User: The target is a DUF2218 domain-containing protein from Caulobacterales.

Target sequence: MQSHAHLNTDKAARYMTQLAKHWSHKFEVTFDDVSTLIPLPLGTCSMMAEPDGLDVTIEAVDLEGLARLEDVVAEHLLRFAFREPVKRLAWTRAWEAGRIDPPALRINGAAASAR

Starting minibinder: PEDVEELYRRIIRLLREGNIRAAQRAYERFVRLVRRRRLRDLEAAIRYLRRLFERALQRELDDDDRQ

All structures and binding outcomes here are computer predictions, not measurements.

The first candidate combines Y27A and L61M, where binder Tyr27 touches target Val61 and binder Leu61 touches target Val72. What happens?

Expert: Predicted affinity is lower, so the start remains the running best. No reliable pose emerges, and neither swap can be blamed alone.

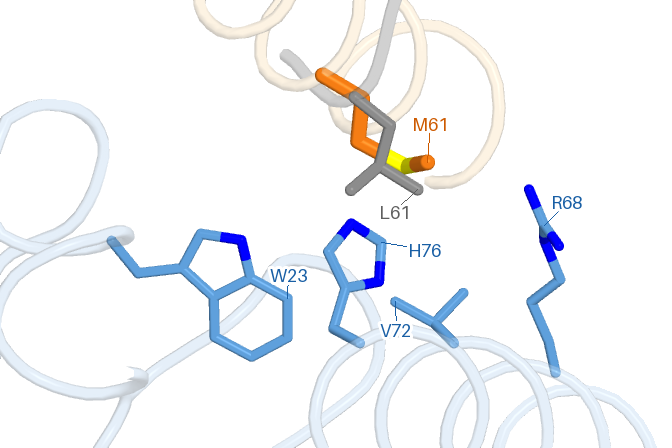
L61M is overlaid on the earlier pose beside target Trp23, Arg68, Val72 and His76, with the old side chain gray, the new one orange and target residues blue. Dashes in these pictures mark polar contacts in a single prediction; the text follows the consensus of the predictions, so the two can differ.

User: What about Q24I with D65E? Binder Gln24 touches target Leu42 and hydrogen-bonds to its backbone, while binder Asp65 forms a salt bridge with target Arg79.

Expert: The pair is inferior by the score, and its placement is uncertain. Isoleucine's side chain cannot hydrogen-bond, which may matter, but so could the longer glutamate.

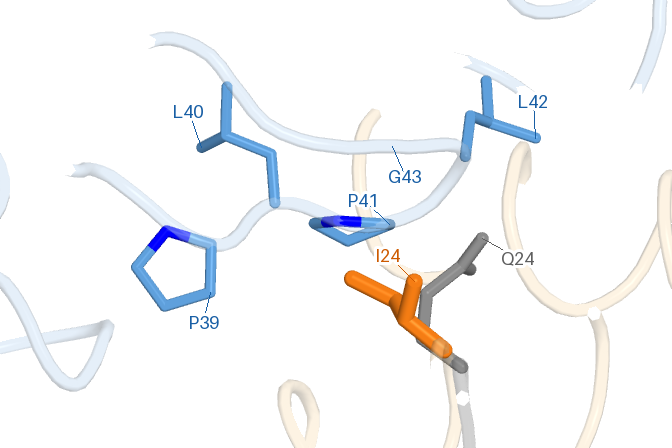
Q24I is shown with target Pro39 through Gly43.

User: Binder Arg21 touches target Pro39 and pairs with target Glu28; binder Arg50 pairs with target Asp62 and Glu64. How do R21M and R50T fare together?

Expert: They are predicted to stabilize the complex, and both carry forward. The pose shifts: binder Met21 rests on target Pro39 and Leu40, while binder Thr50 hydrogen-bonds to target Asp62 and touches Glu64. Binder Arg25 now pairs with target Glu28, and binder Arg35 bonds to target Val61's backbone. These contacts may outweigh the lost salt bridges, though the swaps' contributions cannot be separated.

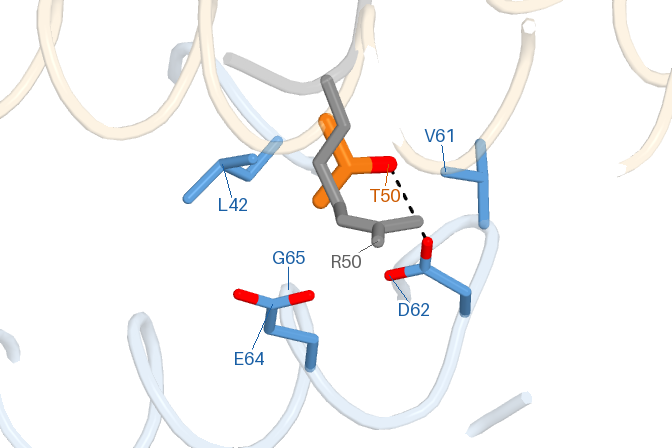
R50T is shown with target Leu42, Val61, Asp62, Glu64 and Gly65.

User: Binder Leu57 lies against target Pro41. What does L57S do?

Expert: Predicted affinity is far lower, with no dependable pose. Small, polar serine probably cannot replace leucine's nonpolar cover over the proline ring.

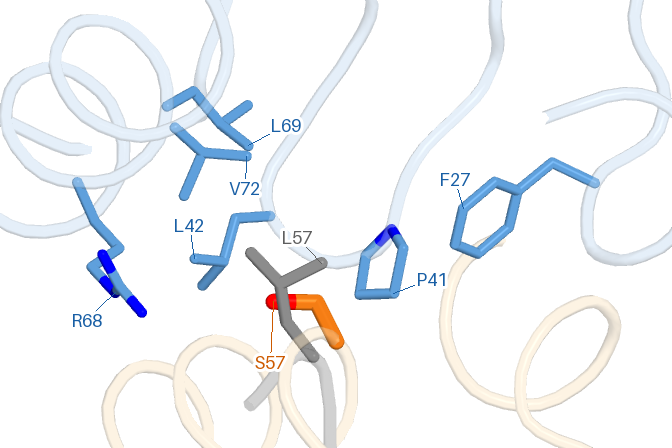
L57S is overlaid on the earlier pose near target Phe27, Pro41 and Leu42.

User: And R35N, given binder Arg35's hydrogen bond to target Val61's backbone?

Expert: It is predicted to destabilize the complex greatly. The binder cannot be placed with confidence, but asparagine is plausibly too short to reach that backbone.

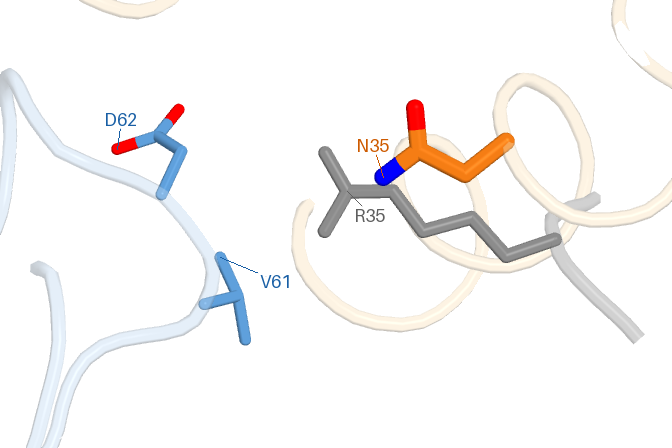
R35N is shown with target Val61 and Asp62.

User: Binder Met21 contacts target Pro39 and Leu40. How does M21W compare?

Expert: By the score, it is far inferior to the running best. Its contacts are uncertain; a bulky, rigid ring may not fit where flexible methionine does.

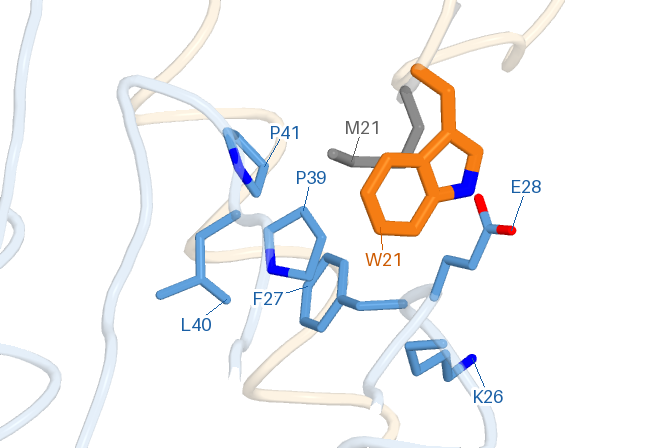
M21W is shown with target Lys26 through Glu28 and Pro39 through Pro41.

User: Binder Glu54 touches target Leu42 and forms a salt bridge with target Arg68. What follows from E54S?

Expert: Predicted affinity is higher, making this the running best. Binder Ser54 only grazes those residues, while binder Leu61 gains contact with target His76. The smaller side chain may let the helix settle better, offsetting the lost salt bridge.

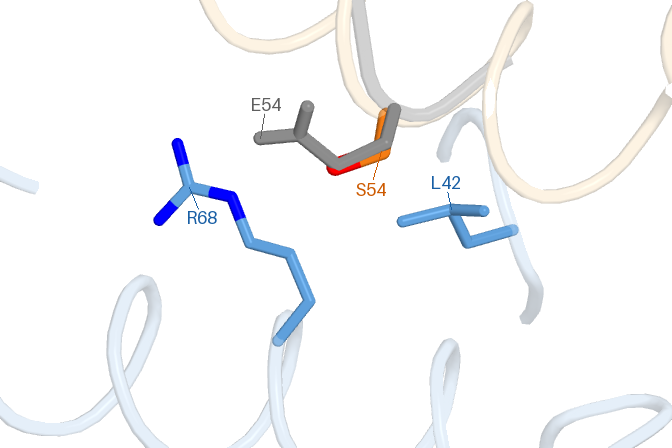
E54S is shown with target Leu42 and Arg68.

User: What about Q24N? Binder Gln24 now touches target Pro41 and Leu42, bonding to the latter's backbone.

Expert: This candidate is far inferior by the score. Binder Asn24 touches target Pro41 and bonds to the backbones of Leu40 and Leu42, while binder Thr50 gains contact with target Leu42. Losing glutamine's own packing there may matter, but the contacts do not explain so large a drop.

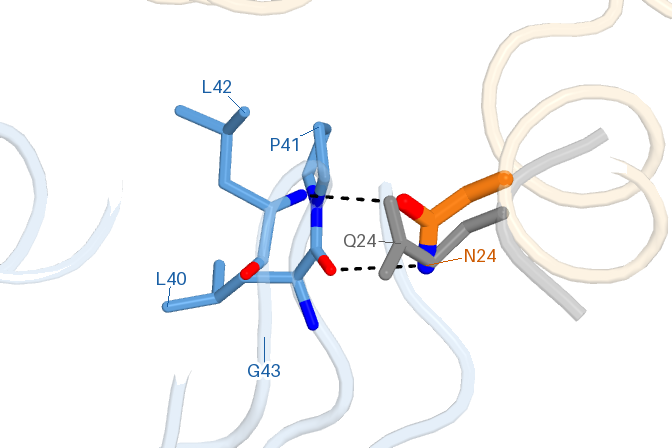
Q24N is shown with target Leu40 through Gly43.

User: Binder Glu28 only brushes target Gly43, Thr44 and Val61. What does E28V do?

Expert: It is predicted to destabilize the complex. The valine makes no lasting contact, binder Met21 loses target Pro41, and binder Gln24 loses its bond and packing with target Leu42. Valine suits helices poorly and may disturb these neighbors along the second helix.

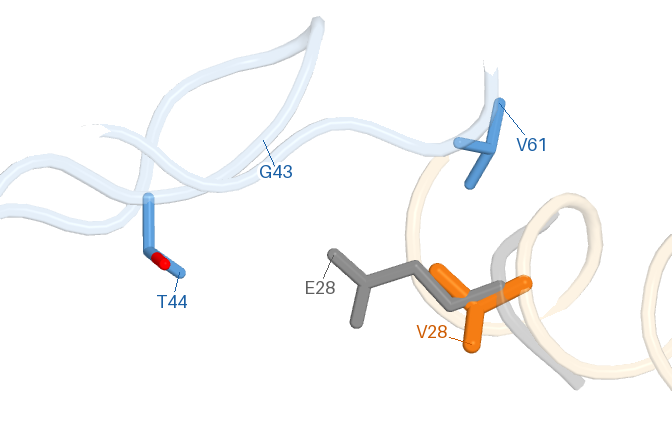
E28V is shown with target Gly43, Thr44 and Val61.

User: Binder Glu60 rests against target Lys26 and forms a salt bridge with it. How does E60D fare?

Expert: Predicted affinity is much lower, and no trustworthy pose results. Aspartate keeps the charge, so the cost probably lies in its shorter reach or smaller nonpolar surface.

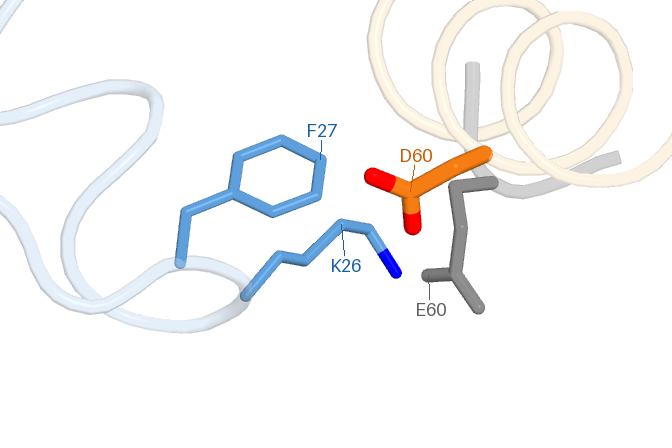
E60D is overlaid on the earlier pose beside target Lys26 and Phe27.

User: And E60I, replacing that same partner of target Lys26?

Expert: It is superior by the score and carries forward. Binder Ile60 contacts target Lys26 and Phe27, although binder Met21 loses touch with that ring. Nonpolar packing against the lysine's carbon chain and the ring seems more useful here than charge.

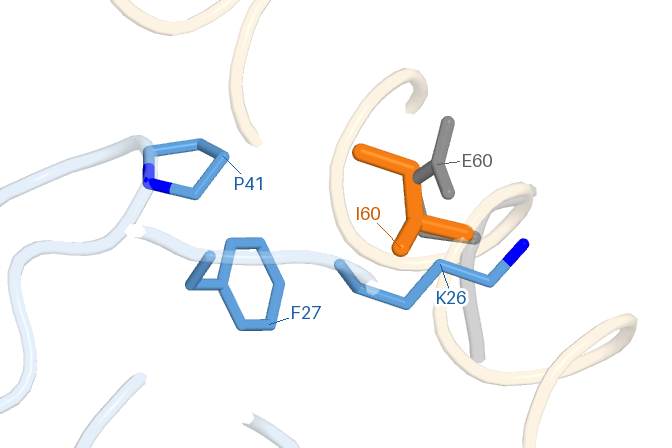
E60I is shown with target Lys26, Phe27 and Pro41.

User: Binder Phe53 sits against target Leu42. What happens with F53L?

Expert: The swap is predicted to stabilize the complex and joins the running best. Leucine keeps that contact, and binder Arg35 gains a salt bridge with target Asp62. Less bulk may allow a closer fit nearby.

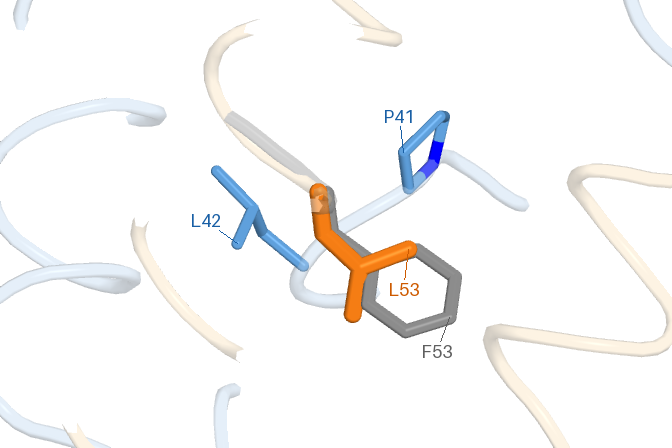
F53L is shown with target Pro41 and Leu42.

User: Binder Thr50 hydrogen-bonds to target Asp62 and touches Glu64. What about T50F?

Expert: Predicted affinity is far lower. The ring meets target Leu42, Glu64 and Gly65, but the hydrogen bond disappears and binder Leu53 loses target Leu42. Phenylalanine probably crowds its neighbor while offering the acidic patch no polar partner.

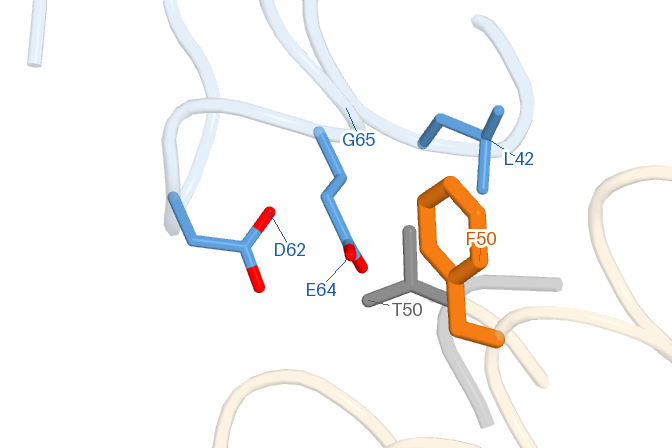
T50F is shown with target Leu42, Asp62, Glu64 and Gly65.

User: How does Q58Y compare, given that binder Gln58 hydrogen-bonds to target Arg68?

Expert: It is inferior by the score. Tyrosine lies against target Arg68 and Val72 without that bond, and binder Arg35 loses its salt bridge with target Asp62. The added packing apparently fails to repay those polar losses.

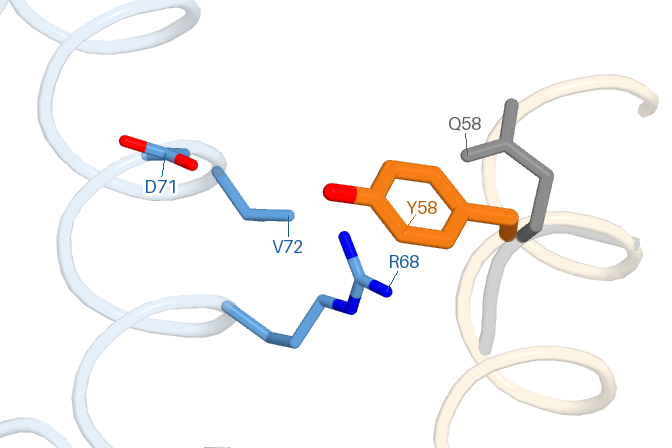
Q58Y is shown with target Arg68, Asp71 and Val72.

User: Binder Arg35 engages both target Val61's backbone and target Asp62. What does R35Y do?

Expert: It is predicted to destabilize the complex. The pose shifts and binder Ser54 meets target Leu42, but the tyrosine finds no steady partner. As with asparagine, arginine's combination of reach and positive charge is probably what is missing.

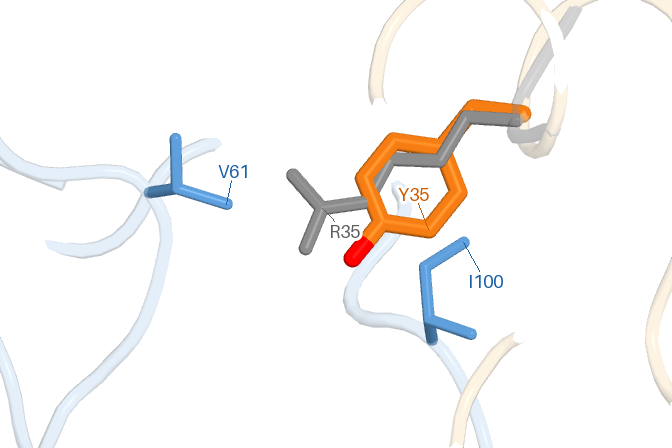
R35Y is shown with target Val61 and Ile100, with the old binder overlaid on the new pose.

User: Binder Ile60 touches target Lys26 and Phe27. What about I60D?

Expert: The score rates it far inferior. Aspartate keeps only target Lys26; binder Met21 regains target Phe27, but binder Arg35 loses its salt bridge with target Asp62. This again suggests that the position needs nonpolar surface, which aspartate supplies less of than glutamate or isoleucine.

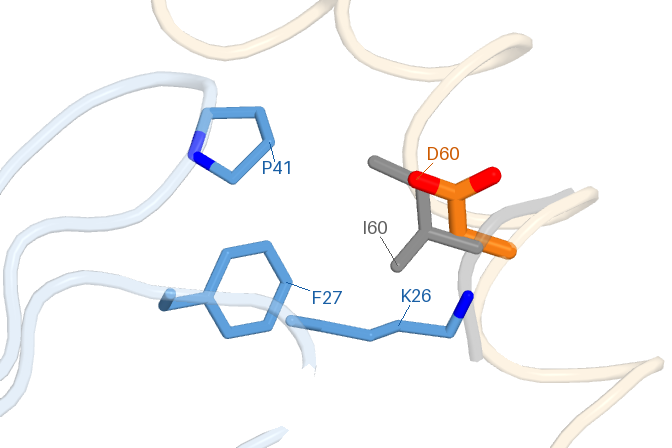
I60D is shown with target Lys26, Phe27 and Pro41.

User: Binder Ile11, in the first helix, and Ala44, in the third, make no consistent target contact. How do I11T and A44G fare together?

Expert: Predicted affinity is higher, and both are kept. Neither new residue steadily touches the target, so the contacts do not explain the gain, and neither swap can take individual credit.

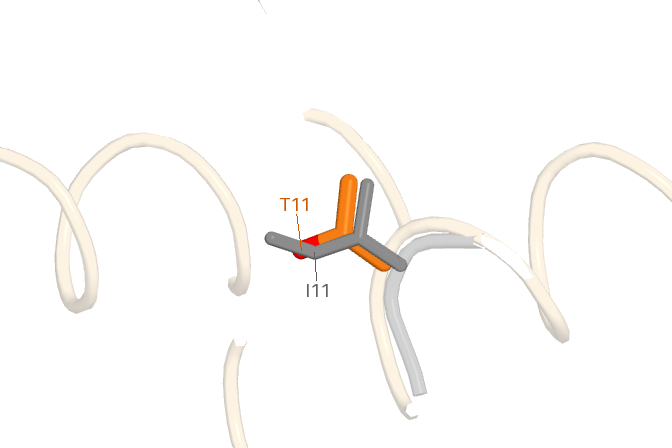
I11T is shown with no target residue close enough to draw.

User: Which design is best overall, and what does this target want?

Expert: The best carries I11T, R21M, A44G, T50 in place of the starting arginine, F53L, E54S and E60I. Its predicted affinity is far higher than the start's, and its interface is confidently modelled.

Final sequence: PEDVEELYRRTIRLLREGNIMAAQRAYERFVRLVRRRRLRDLEGAIRYLTRLLSRALQRILDDDDRQ

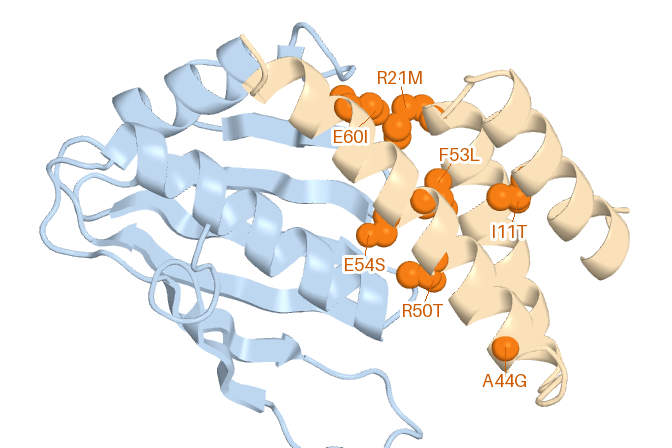
The whole final complex shows the target in pale blue, the binder in pale orange and side chains that differ from the start as orange spheres.

The predictions favor nonpolar cover over target Pro39 through Leu42, supplied by binder Ile20, Met21, Leu53 and Leu57, with binder Gln24 bonding to the backbone there. They also favor binder Ile60 against target Lys26 and Phe27. Nearby, binder Leu61 meets target Trp23, Val72 and His76, though no single swap tests it.

Around target Val61, Asp62 and Glu64, they favor a long, positive binder Arg35 and a small, hydrogen-bonding binder Thr50. The preferred design also keeps polar links from binder Gln58, Asp64 and Asp65 to target Arg68, His22 and Arg79, respectively.

On the binder, the predictions argue against aromatic rings at 21, 35, 50 and 58, valine at 28, and short polar replacements at 24, 35, 57 and 60. They do not favor every salt bridge: serine at 54 and isoleucine at 60 each give one up and yield higher predicted affinity.